One nanobody, one target, one mutation at a time

The target is a DSBA-like thioredoxin domain-containing protein from Chryseobacterium, and the chain shown may be only one domain of it.

Target sequence: MSNFNFERNKDFLKAVEIIAIKHNVYLSEILTVAEKIEKKDRMDYDDFHQLHKVIGIPFGFYVPQNEIVEGLVTNEKFLSTIIEISKNDYSFAKLK

The binder is a nanobody, numbered here straight along its chain rather than by an antibody scheme.

Starting binder sequence: QVQLVESGGGLVQPGGSLRLSCVDSRSIISSRQNNWYRQAPGKERELVAALSILGVAVYADSVKGRFTISRDNAKNTVYLQMRDLKPEDTAVYYCNLRSNTPYIPSPWGQGTQVTVSS

Predicted starting complex, target first:
């Protein structure tokens, strides 16, 4: 059972808000995936696919795919990676 | 009945300042991402500043350090303070209130012209 609560973690929520702005994606789409990860304390490949390929958040630039397959992306690693992504100076996505 | 009204644009010399206002008659600015976009003639509309629900401000690289986004919930108003204006800032500026979810409308204002001319 995970002790994390992403939806009450202010640092996580601010990071996700930044990512949503910079990548022109909806906050709810990110939080839906984050909830699945939180419950498992692990990002599985379906979670990675949803974040990286479907939503378009470049998670795979920060964590090698083999670490995802091996179950090494726990809630702690996911949180720190999301915070790291939010600090990157990517250009804004085009207006949809 | 409900709409966004931008104001505060005008003609200004390079290095000058303007403060844009966006008034929201629906009182939803605290529950939405507050955005300022701009569009120059012949160019695509681009995001210049955003203020998240939690109050995190994000800026385009071209305006960082010169523009400041803020809001006053009591006045239902979003501001864009523009300093050290340059000719390349010339554009129509639009405010937008973006929902956190895809199926809720994200209203736009009509825009306010900013012209920076030497």
């Amino acid at each position: 059972m995970s002790n994390f609560n992403f939806e009450r973690n202010k640092d996580f929520l601010k990071a996700v808000e930044i990512i949503a702005i910079k990548h022109n994606v909806y906050l709810s789409e990110i939080l839906t995936v984050a909830e699945k990860i939180e419950k498992k304390d692990r990002m599985d490949y379906d979670d990675f696919h949803q974040l990286h390929k479907v939503i378009g958040i470049p998670f795979g630039f920060y964590v090698p795919q083999n670490e995802i397959v091996e179950g090494l992306v726990t809630n702690e690693k996911f949180l720190s990676t999301i915070i790291e992504i939010s600090k990157n100076d990517y250009s804004f996505a085009k207006l949809k | 009945q409900v709409q966004l009204v931008e104001s505060g644009g005008g003609l200004v010399q390079p290095g000058g300042s303007l403060r844009l206002s966006c008034v929201d008659s629906r009182s939803i600015i605290s529950s939405r991402q507050n955005n300022w976009y701009r569009q120059a003639p012949g160019k695509e509309r681009e995001l210049v500043a955003a203020l998240s629900i939690l109050g995190v401000a994000v800026y385009a690289d071209s305006v960082k350090g010169r523009f400041t986004i803020s809001r006053d919930n009591a006045k239902n108003t979003v501001y864009l303070q523009m300093r050290d204006l340059k000719p390349e800032d010339t554009a129509v500026y639009y405010c937008n209130l973006r929902s956190n979810t895809p199926y809720i409308p994200s209203p736009w204002g009509q825009g306010t012209q900013v012209t920076v001319s030497s």

Nothing here was measured in a lab: the structures are computed, and each effect is called from how a structure prediction model scores the interface.

Does Tyr59 to Phe strengthen how the binder holds onto the target? No, predicted binding stays roughly where it was. Tyr59 sits in CDR2 and only grazes the target's Phe92, and Phe59 does the same. The two side chains differ by one hydroxyl group, which probably does little at this spot. The baseline keeps Tyr59.

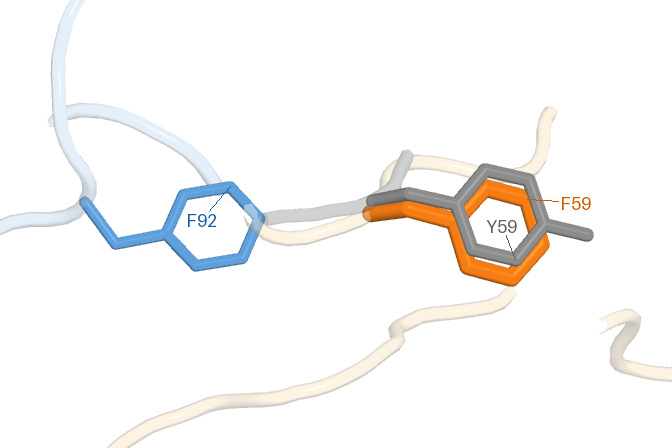
Tyr59 to Phe, with the old side chain in gray, the new one in orange and the target's Phe92 in blue. In every panel, a dashed line is a polar contact in that particular model; the discussion ignores those that don't recur across predictions.

Any binding penalty from Arg98 to Leu? Yes, a large one is predicted. In the baseline, the side chain of Arg98 in CDR3 hydrogen-bonds to the target's Asn24 and to the backbone of Val25, and it also packs against Tyr26. The model can't place the Leu98 candidate with confidence, so its contacts can't be read. A likely reason for the drop is that leucine's side chain can't form hydrogen bonds. Arg98 stays.

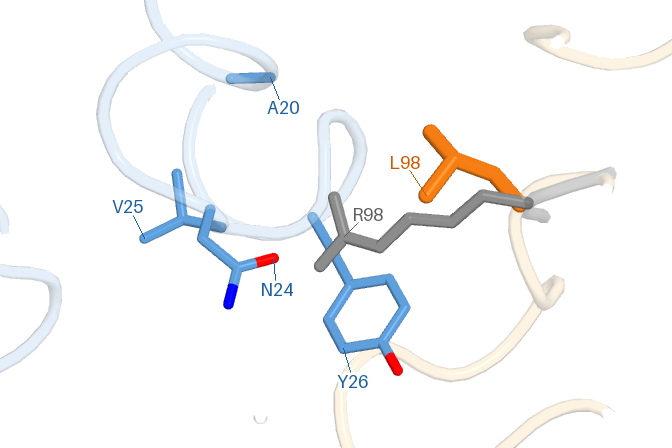
Arg98 to Leu, laid onto the earlier design's pose, with the target's Ala20, Asn24, Val25 and Tyr26.

Does Pro102 to Thr give this binder better affinity for the target than the baseline has? No, the predicted affinity is far poorer. Pro102, also in CDR3, packs against the target's Tyr26, while Thr102 makes only slight contact with it. Nearby, Asn100 loses its backbone-to-backbone hydrogen bond with the target's Leu27. Threonine is more polar than proline, which may make it a weaker partner for an aromatic ring. Pro102 stays.

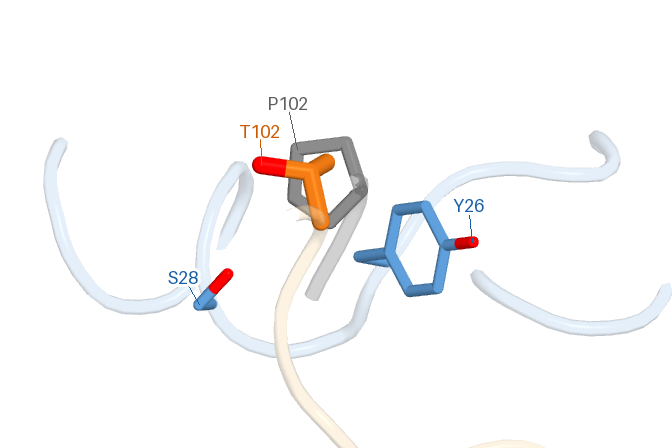
Pro102 to Thr, with the target's Tyr26 and Ser28.

How does binding shift, if at all, with Ile53 to Lys? It is predicted to shift sharply downward. Ile53 is in CDR2, and its backbone hydrogen-bonds to the target's Glu17. The Lys53 candidate has no reliable modelled interface. Lysine's charge is opposite to that of Glu17, so repulsion from that residue isn't the explanation, and the contacts don't supply another. Ile53 stays.

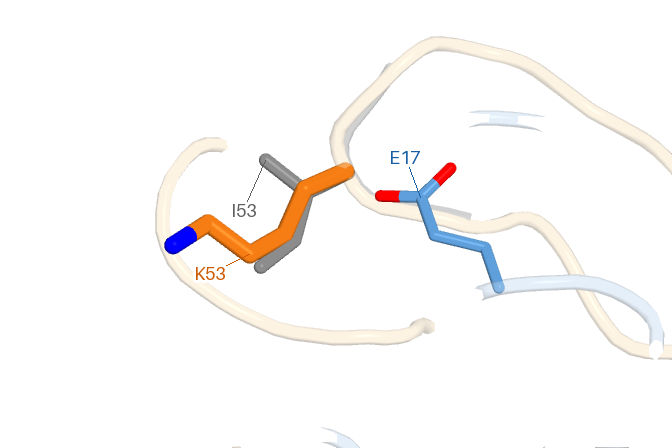
Ile53 to Lys, with the target's Glu17.

With Ser99 to Tyr, does the binder become less sticky toward the target? Yes, much less sticky by prediction. Ser99 lies in CDR3 between two residues with real contacts, yet it only brushes the target's Tyr26 itself. With Tyr99, the model no longer settles on a trustworthy interface. Tyrosine is far larger than serine, and its bulk may be hard to accommodate here. The baseline is unchanged.

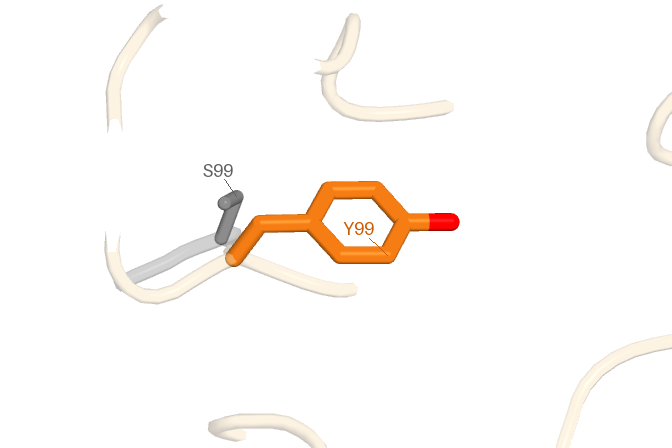
Ser99 to Tyr, where no target residue is close enough to be drawn.

Does Arg98 to His cost us anything in binding to the target? Yes, a great deal of predicted binding is lost. This is the same CDR3 position that contacts the target's Asn24, Val25 and Tyr26. Histidine can hydrogen-bond, but again the modelled interface is too uncertain to show which contacts survive. Its side chain is shorter than arginine's, so it may not reach the same partners. Arg98 stays.

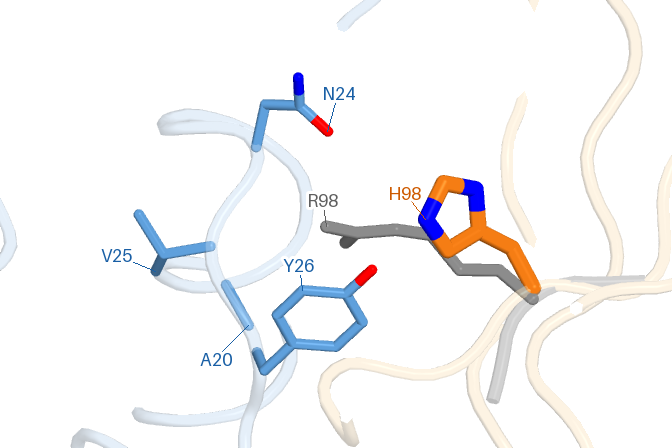
Arg98 to His, laid onto the earlier design's pose, with the target's Ala20, Asn24, Val25 and Tyr26.

Does Asn100 to Arg strengthen how the binder holds onto the target? Yes, binding is predicted to strengthen. Asn100 is in CDR3, where its backbone hydrogen-bonds with the target's Leu27 and Ser28 and the residue packs against Leu27. Arg100 keeps every one of those contacts and adds none that stands out, so the contacts don't explain the gain. What they do show is that the longer, charged side chain fits without disturbing the backbone bonds. Arg100 is carried forward into the baseline.

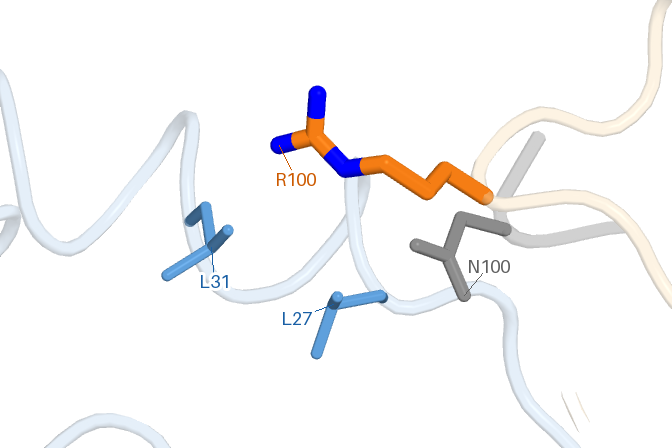
Asn100 to Arg, with the target's Leu27 and Leu31.

Any binding penalty from Leu54 to Phe? Yes, a large one is predicted. Leu54, in CDR2, packs against the target's Leu13, Lys14 and Glu17, and its backbone hydrogen-bonds to Glu17. The Phe54 candidate gives no dependable interface to compare. Both side chains are greasy, so the trouble may be phenylalanine's larger, flat ring. Leu54 stays.

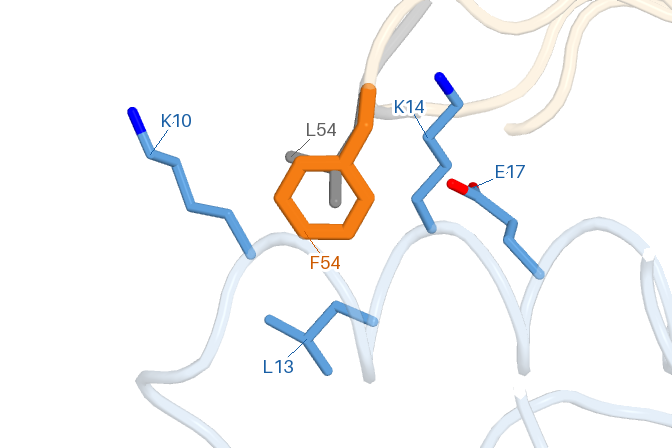
Leu54 to Phe, with the target's Lys10, Leu13, Lys14 and Glu17.

Does Leu54 to Ser give better affinity than the baseline has? No, the predicted affinity is poorer. Ser54 keeps the backbone hydrogen bond to the target's Glu17 and adds one from its side chain, but the packing against Leu13, Lys14 and Glu17 disappears. Next door, Ile53 also loses its backbone hydrogen bond to Glu17. Serine is probably too small and polar to replace leucine's greasy contact, even with an extra hydrogen bond. Leu54 stays.

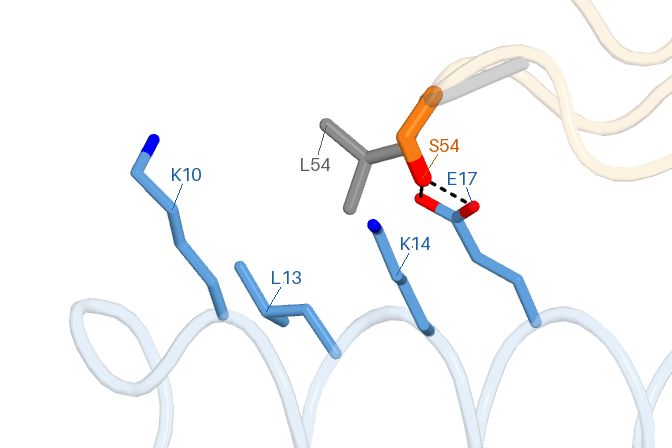
Leu54 to Ser, with the target's Lys10, Leu13, Lys14 and Glu17.

How does binding shift, if at all, with Arg98 to Lys? It is predicted to shift upward. In the current baseline, Arg98 hydrogen-bonds to the target's Asn24 and packs against Tyr26, but its bond to the backbone of Val25 is no longer seen. Lys98 makes all three contacts. Lysine is also long and positively charged, so it plausibly does arginine's job here, with the Val25 bond as a possible source of the gain. Lys98 joins Arg100 in the baseline.

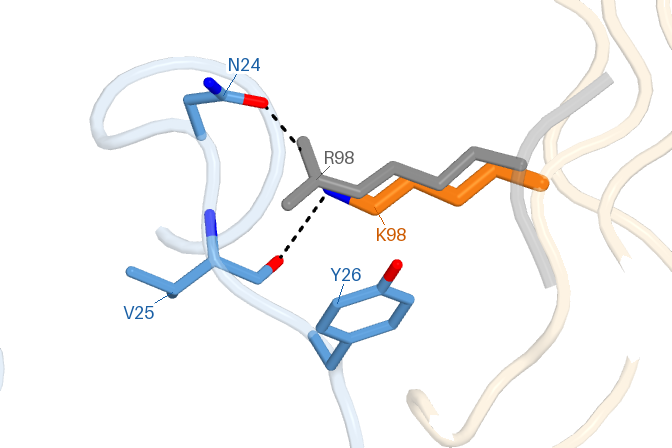
Arg98 to Lys, with the target's Asn24, Val25 and Tyr26.

With Ser99 to Ala, does the binder become less sticky toward the target? No, it is predicted to become stickier. Ala99 brushes the target's Tyr26 just as lightly as Ser99 did. The one listed gain is elsewhere, where the binder's framework residue Ala60 now packs against the target's Phe92. Nothing at position 99 itself accounts for the improvement, though a small side chain is clearly tolerated in the model. Ala99 is carried forward.

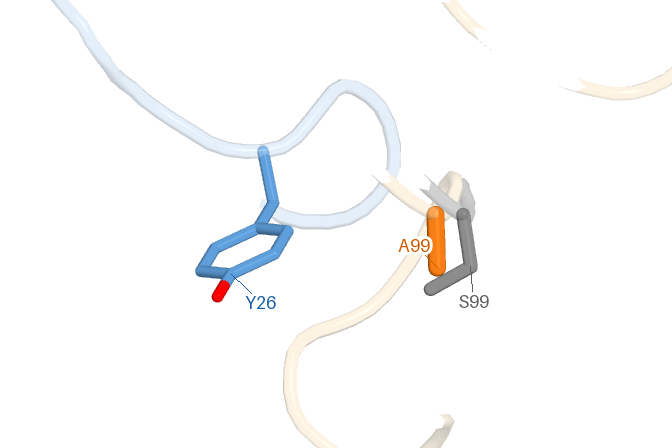
Ser99 to Ala, with the target's Tyr26.

Does Ser52 to Phe cost us anything in binding to the target? Yes, a large loss is predicted. Ser52, in CDR2, hydrogen-bonds to the target's Glu17 and packs against it. With Phe52, the model finds no interface it can stand behind. Phenylalanine is much bulkier and its side chain can't hydrogen-bond, and either could be the problem. Ser52 stays.

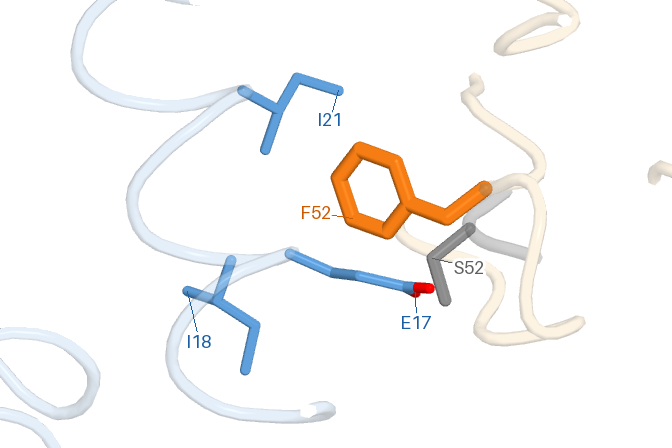
Ser52 to Phe, with the target's Glu17, Ile18 and Ile21.

Does Leu54 to Phe, retried on the updated baseline, strengthen how the binder holds onto the target? No, predicted binding gets far weaker. This time the contacts can be read. Phe54 still packs against the target's Leu13 and Glu17 and keeps the backbone hydrogen bond to Glu17, but it loses Lys14. That one lost contact looks small beside the size of the drop, so a poor fit for the larger ring remains only a plausible reason. Leu54 stays.

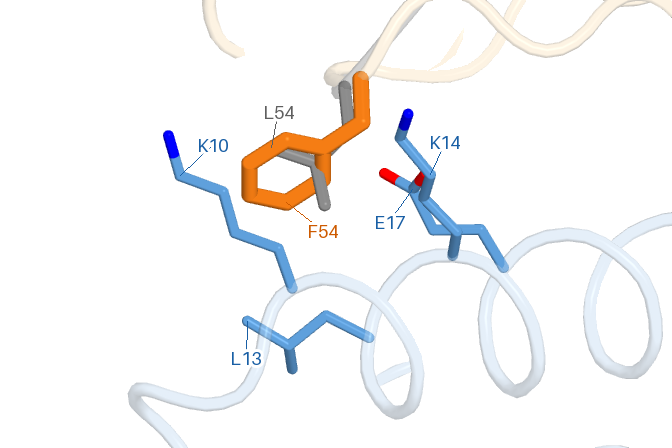
Leu54 to Phe on the updated baseline, with the target's Lys10, Leu13, Lys14 and Glu17.

Any binding penalty from Lys98 to Pro? Yes, a large one is predicted. Lys98 hydrogen-bonds to the target's Asn24 and to the backbone of Val25, and packs against Tyr26. The Pro98 candidate has no interface modelled with confidence. Proline's short, uncharged side chain can't form those hydrogen bonds, which probably matters. Lys98 stays.

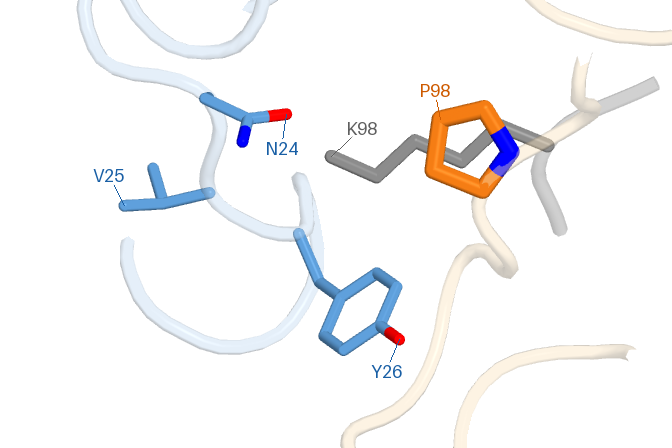
Lys98 to Pro, with the target's Asn24, Val25 and Tyr26.

Does Ser52 to Pro give better affinity than the baseline has? No, the predicted affinity is far poorer. Pro52 packs against the target's Glu17 and Ile21, but the hydrogen bond from Ser52 to Glu17 is gone. The damage spreads through CDR2: Leu54 no longer packs against Glu17, and Val56 lets go of Lys14 and Ile18. Losing serine's hydroxyl group is a likely part of the cause. Ser52 stays.

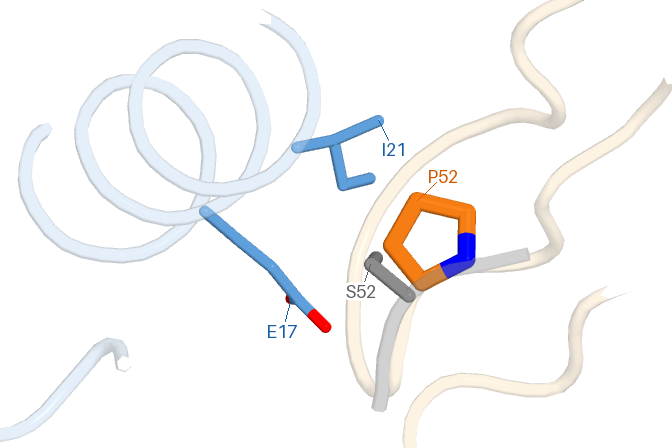
Ser52 to Pro, with the target's Glu17 and Ile21.

How does binding shift, if at all, with Pro102 to Arg? By prediction, it doesn't shift. Arg102 still packs against the target's Tyr26, as Pro102 does, and it adds a salt bridge with Glu29. On paper that is a gain, but the prediction shows no overall benefit; perhaps the new charge pair is offset by costs the contacts don't reveal. The baseline keeps Pro102.

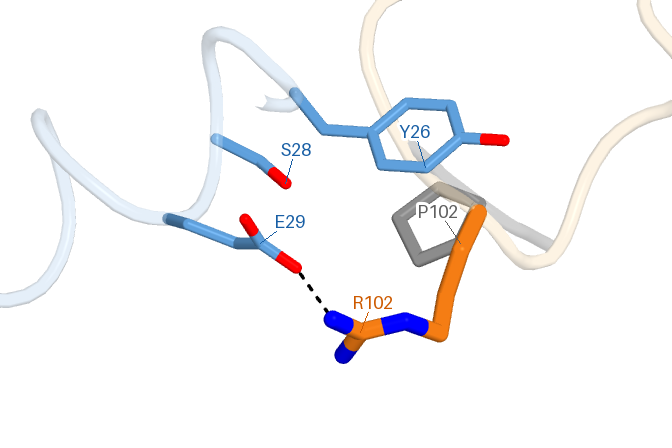
Pro102 to Arg, with the target's Tyr26, Ser28 and Glu29.

With Gln33 to His, does the binder become less sticky toward the target? Yes, less sticky by prediction. Gln33, in CDR1, packs against the target's Ile21, whereas His33 packs against Glu17 instead. Two hydrogen bonds also vanish: the one from Ile53's backbone to Glu17, and the one from Lys98 to the backbone of Val25. Histidine's different size and shape may unsettle its neighbors. Gln33 stays.

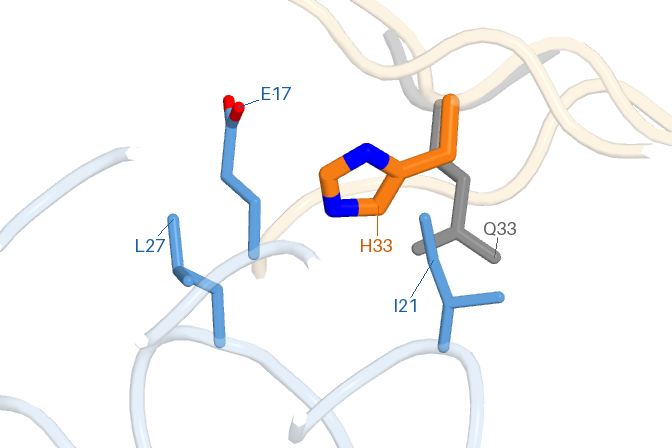
Gln33 to His, with the target's Glu17, Ile21 and Leu27.

Does Leu54 to Thr cost us anything in binding to the target? Yes, some predicted binding is lost. Thr54 packs against the target's Leu13 and Glu17, keeps the backbone hydrogen bond to Glu17 and adds a side-chain one. It gives up Lys14, however, and Ile53 again loses its backbone bond to Glu17. Threonine is smaller and more polar than leucine, so it probably fills the greasy contact less well. Leu54 stays.

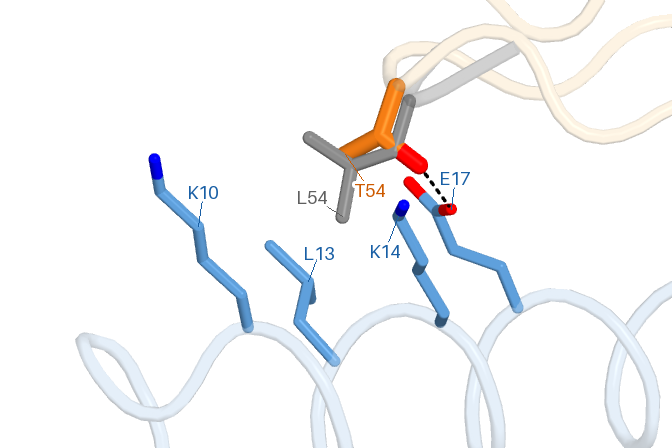
Leu54 to Thr, with the target's Lys10, Leu13, Lys14 and Glu17.

The best design is therefore the baseline carrying Asn100 to Arg, Arg98 to Lys and Ser99 to Ala. Together they are predicted to bind far better than the starting binder.

Best binder sequence: QVQLVESGGGLVQPGGSLRLSCVDSRSIISSRQNNWYRQAPGKERELVAALSILGVAVYADSVKGRFTISRDNAKNTVYLQMRDLKPEDTAVYYCNLKARTPYIPSPWGQGTQVTVSS

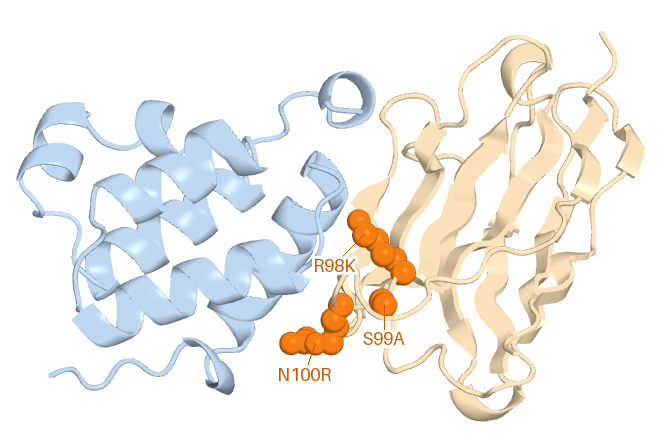
The whole complex, with the target in pale blue, the binder in pale orange and the side chains that differ from the start as orange spheres.

So what does this target want from a binder? The predictions favor a CDR2 that lays greasy side chains over the target's helices. Position 54 carries much of that and favors leucine: phenylalanine, serine and threonine all fare worse, even when a hydrogen bond to Glu17 is added. Val56 and Val58 add to the same greasy surface, though neither was varied. Position 52 favors a small side chain that can hydrogen-bond to Glu17, and both phenylalanine and proline do badly. At position 53, isoleucine is favored over lysine, for reasons that remain unclear.

In CDR3, position 98 favors a long, positively charged side chain that can reach Asn24, Val25 and Tyr26. Lysine is predicted to beat arginine, at least with Arg100 present, while leucine, histidine and proline are best avoided. Position 99 favors something small, alanine over serine, and not tyrosine. Position 100 favors arginine over asparagine, provided its backbone bonds to Leu27 and Ser28 stay intact. Position 102 needs to keep packing against Tyr26: proline and arginine both manage it, and threonine largely doesn't. In CDR1, glutamine at position 33 is favored over histidine.

The broader lesson is that an added hydrogen bond or salt bridge doesn't guarantee a better prediction, especially if it costs packing or disturbs neighboring contacts.